Biochemist: How does the starting nanobody sit on its target, a eukaryotic tRNA-binding domain-containing protein?

Target sequence: MDIRVGRIVSCEKHPDADALYVEHIDVGEAEGPRTIVSGLVKYVPLEEMQNRAVVIIANLKPRNMRGIKSNGMVLCASNEEHTAVEPLTPPEGAAVGERVWFGEASEQGEPAKPNQVDKKKMFEEVQPLLRTDGARVAGFNGQQMMTSAGPVTVASLAEARIS

Starting design: QVQLQESGGGLVQPGGSLRLSCAASGDVFSILEIGWYRQSPGKQRELVATITKDGTTRHVYSVKGRFTISRENAKNAWYLQMNSLKPEDTGVYYCHALSLMLEESWGQGTQVTVSS

In silico complex, binder last:
């Protein structure tokens, strides 16, 4: 999994889906921001999406969402009833485009190609282990999600699934 | 995963009415938006109407005023009321769910035939 710090440089409602935002997210790539679609309209006001630091999965197979191609996923915590959904928040000072790690600062192997991630269903296998802890820190299998500037957190959802 | 099952299709005369139902099971809380799509023989599947979790609806121009999408929260069920049916409304109607993880789920479809 290729999980990176990003920054939403612009966000607007999807023209053809009332539940979706279309975001252009800087992830440190030379070709410029990615287009990513998210289902956050009911959970995050549009003005709070602008210039927001986020955490994205960068190596998913692109998906067409009502005519707009999404090239990643913004990671969010949610409760079981999905009445609250909160994007993961990198700490201040985390660099746009840096890869996160879990636990110790060991190198991960090369990220799988997007078609390999989808074909092998790698996200579905790891998703049950992606959760916030009692201190609202994002983690994998009990190990904190870390950036060079510290752990990734959420605003309020403790012990919640991340997806 | 969300599973969808449509019902309510059938044969009806022009000008008649049908009510399609879509029942959802599985991770129903993750559903952000439900849509009805239709596919005529030899054509691509096309959107007919959508409804969000909060009840905001959208209908395509060709069915506006004739079709109404609605939701019954207590039953995890969605409906498409189809009035003033025309032969060009004939096709297979599919329920579609868009979920929080950007997963899409489709039902198996229900046949609607409008003819004399």

Structural biologist: The structures and binding effects here are all computed, not measured. Numbering runs sequentially along each chain, without an antibody scheme.

The binder's CDR2 lies against the target loop around Asp18. In CDR1, Glu33 forms a salt bridge with target Arg66, while CDR3 sets leucines against target Leu20, Met65 and His82.

Biochemist: What does p.Arg58Val do in the binder's CDR2?

Structural biologist: Predicted binding is reduced. Arg58 forms a salt bridge with target Asp18, rests against Asp16 and hydrogen-bonds to the Pro15 backbone. The variant cannot be placed reliably, but valine presumably lacks the reach and charge that suit this acidic loop.

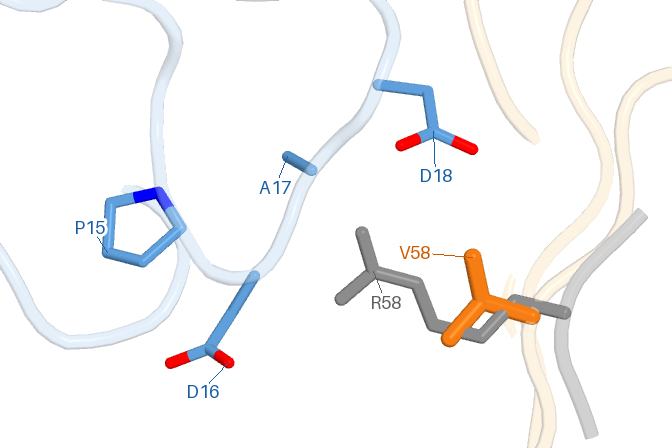
The p.Arg58Val swap near target Pro15, Asp16 and Asp18, with the old side chain gray, the new one orange and target residues blue. Here and below, any dashes link polar atoms that lie close in one sampled model; the text follows the consensus of the predictions, so the two can differ.

Biochemist: And p.Phe29Tyr with p.Ser30Arg, in CDR1?

Structural biologist: That design is a poorer predicted binder. Originally, Phe29 lies against target Glu81, and Ser30 grazes His82. The swaps add a hydroxyl and a long, charged side chain, but the resulting pose is uncertain and neither can be blamed alone.

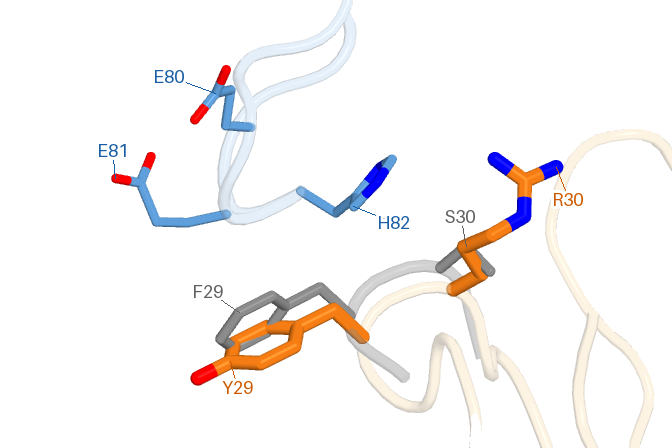
The p.Phe29Tyr and p.Ser30Arg swaps near target Glu80, Glu81 and His82.

Biochemist: What about p.Arg58Thr?

Structural biologist: It is predicted to be damaging. No dependable pose emerges. Threonine can hydrogen-bond, but is probably too short to replace arginine along the target loop, and offers Asp18 no opposite charge.

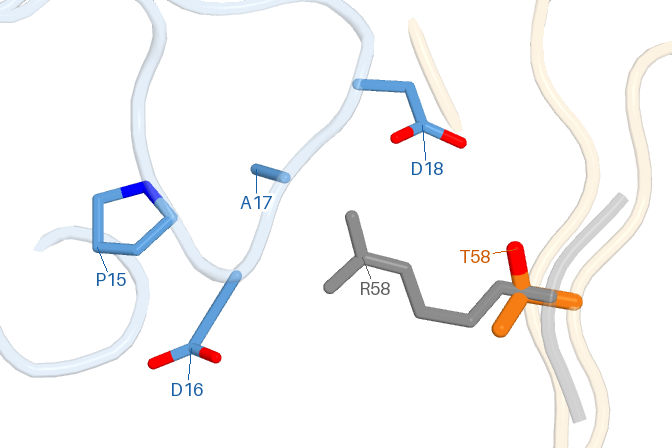
The p.Arg58Thr swap beside target Pro15 through Asp18.

Biochemist: How does p.Leu32Met fare in CDR1?

Structural biologist: It is expected to give a weaker binder. Leu32 sits against target Gly39, where the backbone is accessible. A flexible, unbranched methionine may fit less snugly, although its contacts are unresolved.

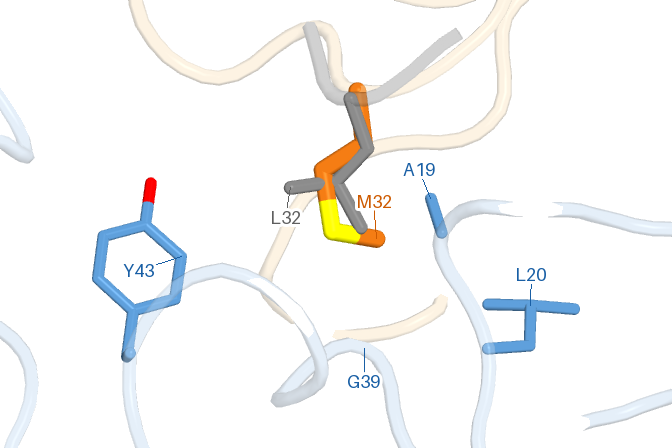
The p.Leu32Met swap with target Ala19, Leu20, Gly39 and Tyr43.

Biochemist: And p.Thr52Phe in CDR2?

Structural biologist: Predicted binding is reduced, so the starting design remains the running best. Thr52 nestles against target Asp18. A phenyl ring might crowd that spot, but there is no trustworthy pose to confirm it.

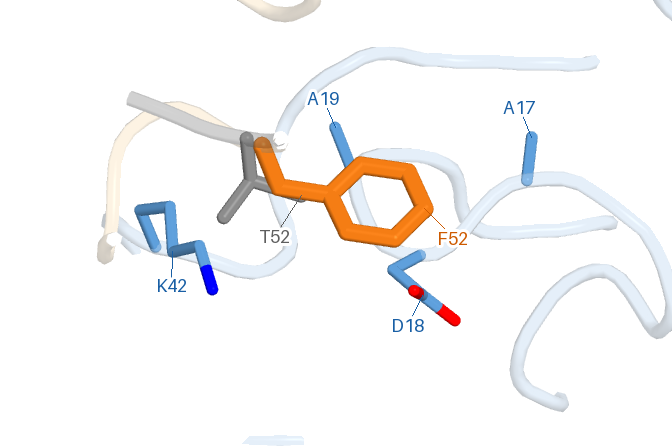
The p.Thr52Phe variant laid onto the earlier design's pose, near target Asp18, Ala19 and Lys42.

Biochemist: What happens with p.Thr56Ile, in the same loop?

Structural biologist: Predicted binding is improved. Thr56 only brushes target Asp18, whereas isoleucine settles against it, and binder Lys53 gains contact with target Lys42. The larger nonpolar side chain plausibly fills spare room. This design becomes the running best.

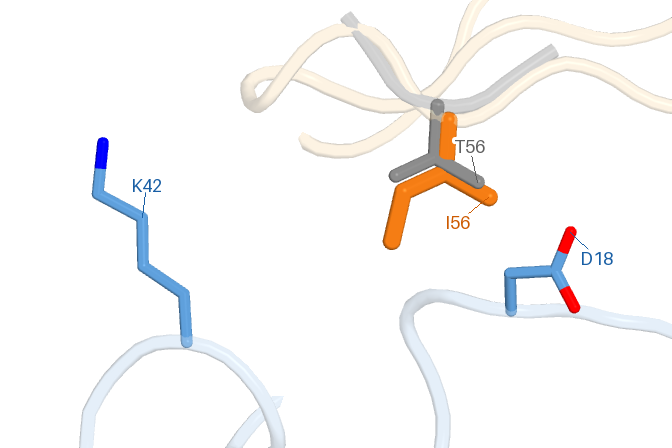
The p.Thr56Ile swap beside target Asp18 and Lys42.

Biochemist: Suppose p.Asp54Gly in CDR2 and p.Met101Asn in CDR3 are added together?

Structural biologist: The pair is predicted to be advantageous, and both are carried forward. Asp54 has a salt bridge to target Lys42 in the running best, while glycine hardly reaches that residue. Met101 contacts target Phe123 and Ser163, while asparagine merely skims Arg63 and Met73. Binder Phe29 gains contact with target His82, but these mostly diminished contacts don't explain the result, and neither swap can take sole credit.

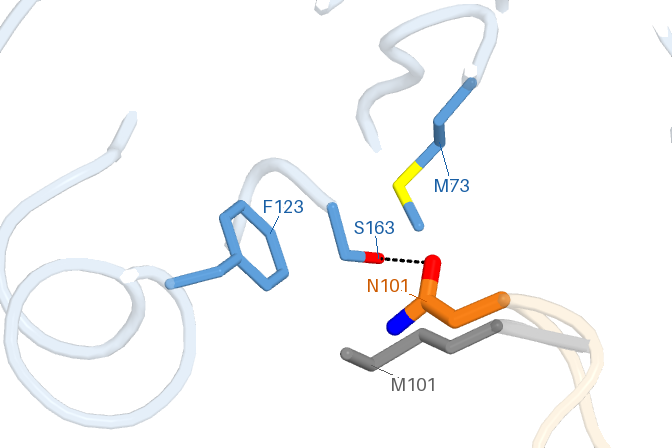
The p.Met101Asn swap with target Met73, Phe123 and Ser163.

Biochemist: What does p.Leu100Tyr do in CDR3?

Structural biologist: It makes a poorer predicted binder. Leu100 touches target His82 and Val85. Tyrosine keeps only His82, and binder Phe29 loses its own contact with that histidine. The ring seems less suited to this patch than leucine's branched tip.

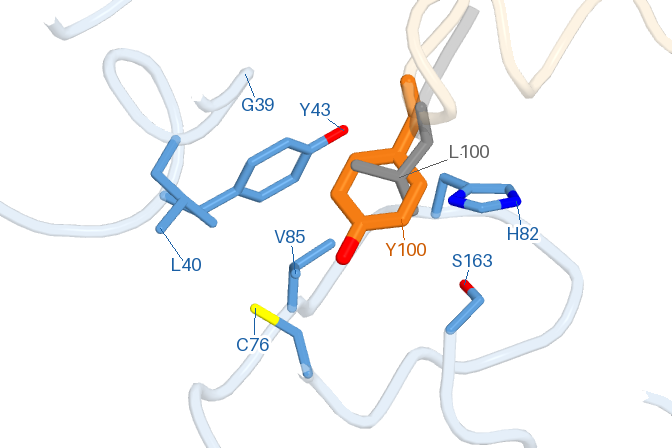
The p.Leu100Tyr swap among target Tyr43, His82 and Val85.

Biochemist: And p.Leu32Ile?

Structural biologist: Predicted binding is greatly improved. Isoleucine keeps leucine's contact with target Gly39 and adds Ala19, while binder Ser30 now rests against target His82. Since methionine is also hydrophobic, shape is the likely difference, with branching near the backbone fitting more closely. This is the new running best.

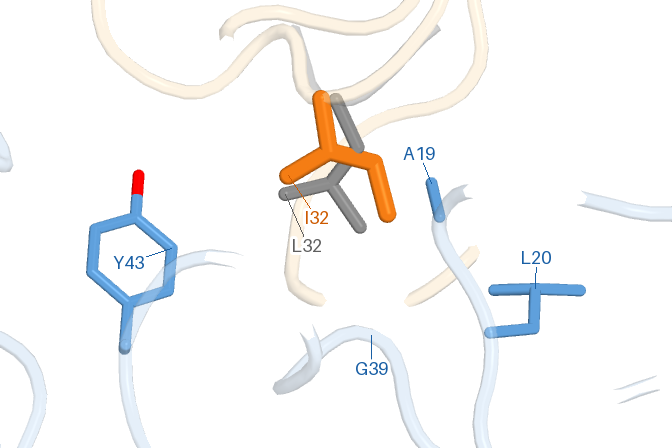
The p.Leu32Ile swap with target Ala19, Leu20, Gly39 and Tyr43.

Biochemist: How about p.Thr52Tyr on that design?

Structural biologist: It is expected to be a far weaker binder. Thr52 now lies against target Asp18 and Ala19, and the tyrosine variant finds no convincing placement. Taken with phenylalanine, this suggests too little room for an aromatic ring.

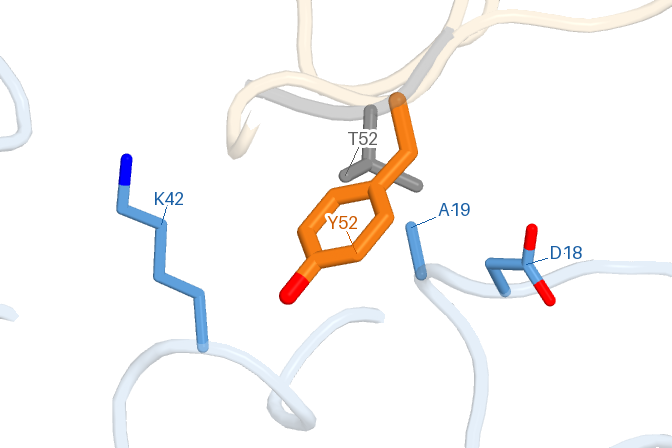
The p.Thr52Tyr swap near target Asp18, Ala19 and Lys42.

Biochemist: What does p.Leu100Tyr do with binder Ile32 present?

Structural biologist: It is again predicted to be damaging. Leucine here contacts target Tyr43, His82 and Val85. Tyrosine trades Tyr43 for Ser78 and hydrogen-bonds to target Ser78 and Ser163, while binder Glu104 gains a salt bridge with target Arg63. Those polar gains may not repay the altered packing and the cost of shedding water.

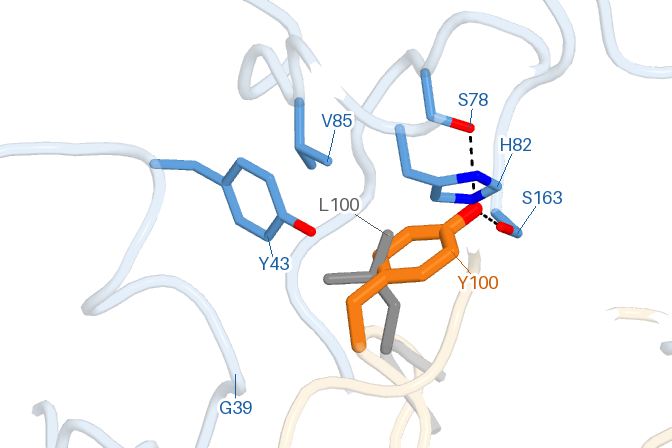
The p.Leu100Tyr swap among target Tyr43, Ser78, His82, Val85 and Ser163.

Biochemist: And p.Arg58Ser?

Structural biologist: Predicted binding is reduced. Serine hydrogen-bonds to target Asp18, but gives up the salt bridge and the contacts with Pro15 and Asp16. As with valine and threonine, arginine's length and charge appear to be missed.

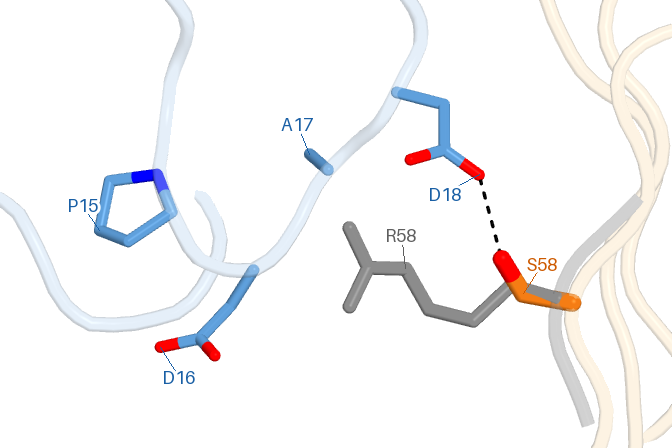
The p.Arg58Ser swap beside target Pro15 through Asp18.

Biochemist: What comes of p.Ser30His?

Structural biologist: That design is a much poorer predicted binder. Serine and histidine both lie against target His82, so the contacts leave the large drop unexplained.

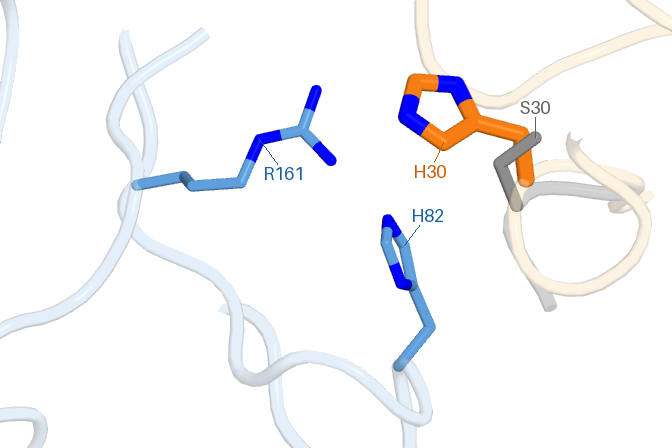
The p.Ser30His swap near target His82 and Arg161.

Biochemist: How does p.Leu102Met fare in CDR3?

Structural biologist: A weaker binder is expected. Both residues contact target Met65 and hydrogen-bond through their backbone to Arg63, but methionine exchanges target Val37 for Leu20 and Ser38. Binder framework Tyr37 gains a hydrogen bond to target Arg66, and binder Leu98 meets target Met65. Leucine's fit against Val37 may matter more than those additions.

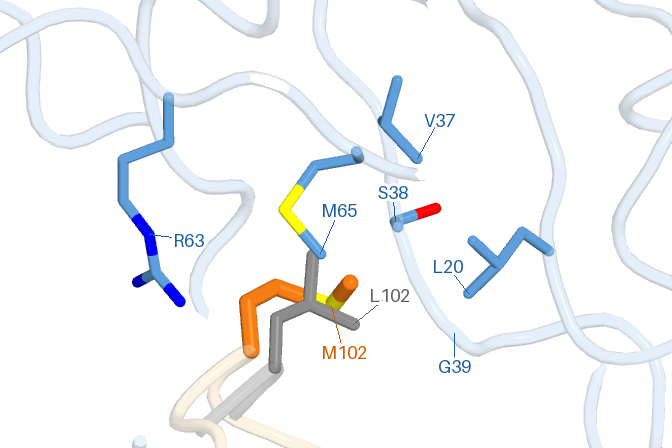
The p.Leu102Met swap among target Leu20, Val37, Ser38, Arg63 and Met65.

Biochemist: And p.Leu100Met?

Structural biologist: It is predicted to be damaging. Methionine retains target His82 and Val85 but loses Tyr43. Together with the tyrosine designs, that points to leucine's shape mattering beyond hydrophobicity alone.

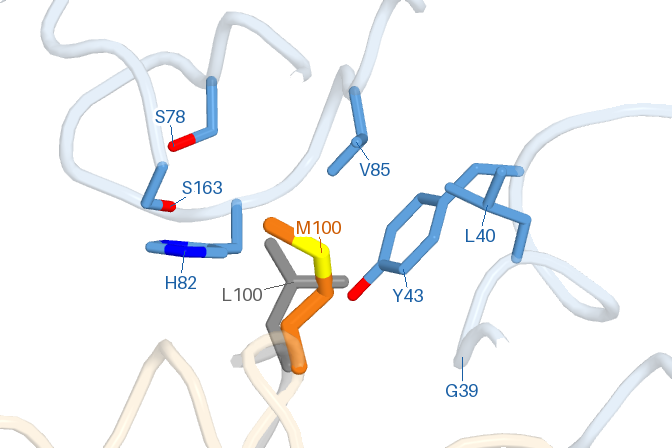
The p.Leu100Met swap among target Tyr43, His82 and Val85.

Biochemist: Which design is best overall?

Structural biologist: The one carrying p.Leu32Ile, p.Asp54Gly, p.Thr56Ile and p.Met101Asn. It is a far better predicted binder than the start, with a confidently modelled interface.

Final design: QVQLQESGGGLVQPGGSLRLSCAASGDVFSIIEIGWYRQSPGKQRELVATITKGGITRHVYSVKGRFTISRENAKNAWYLQMNSLKPEDTGVYYCHALSLNLEESWGQGTQVTVSS

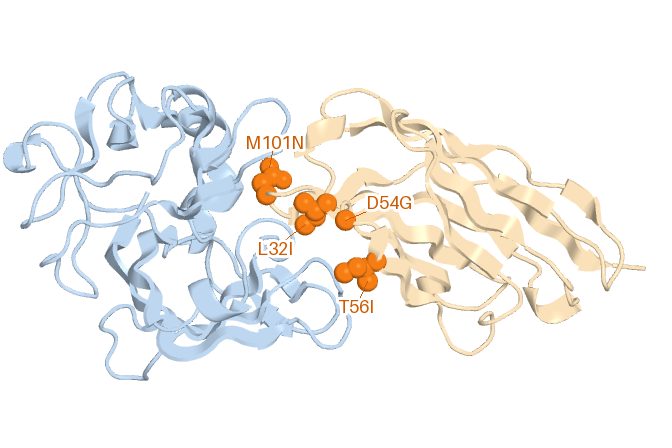
The whole final complex, with the target pale blue, the binder pale orange and side chains that differ from the start as orange spheres.

Biochemist: So what does this target want from a binder?

Structural biologist: The predictions favor a close fit around the target's Asp18 loop: long, positive Arg58, compact Thr52, and branched, nonpolar Ile56 and Ile32, the latter spanning target Ala19 and Gly39. In CDR3 they favor Leu100 against target Tyr43, His82 and Val85, and Leu102 against target Val37 and Met65. Small Ser30 suits the spot beside target His82, while binder Gly54 and Asn101 are supported only as a pair.

Binder Phe29, Glu33, Lys53 and Leu98 also carry the modelled interface, meeting target Glu81, Arg66, Tyr43 and Leu20 respectively, though no swap isolates their contributions.

The predictions argue against short, neutral residues at binder position 58, aromatic rings at 52, histidine at 30, tyrosine at 100, and methionine at 32, 100 or 102, even where a swap adds hydrogen bonds.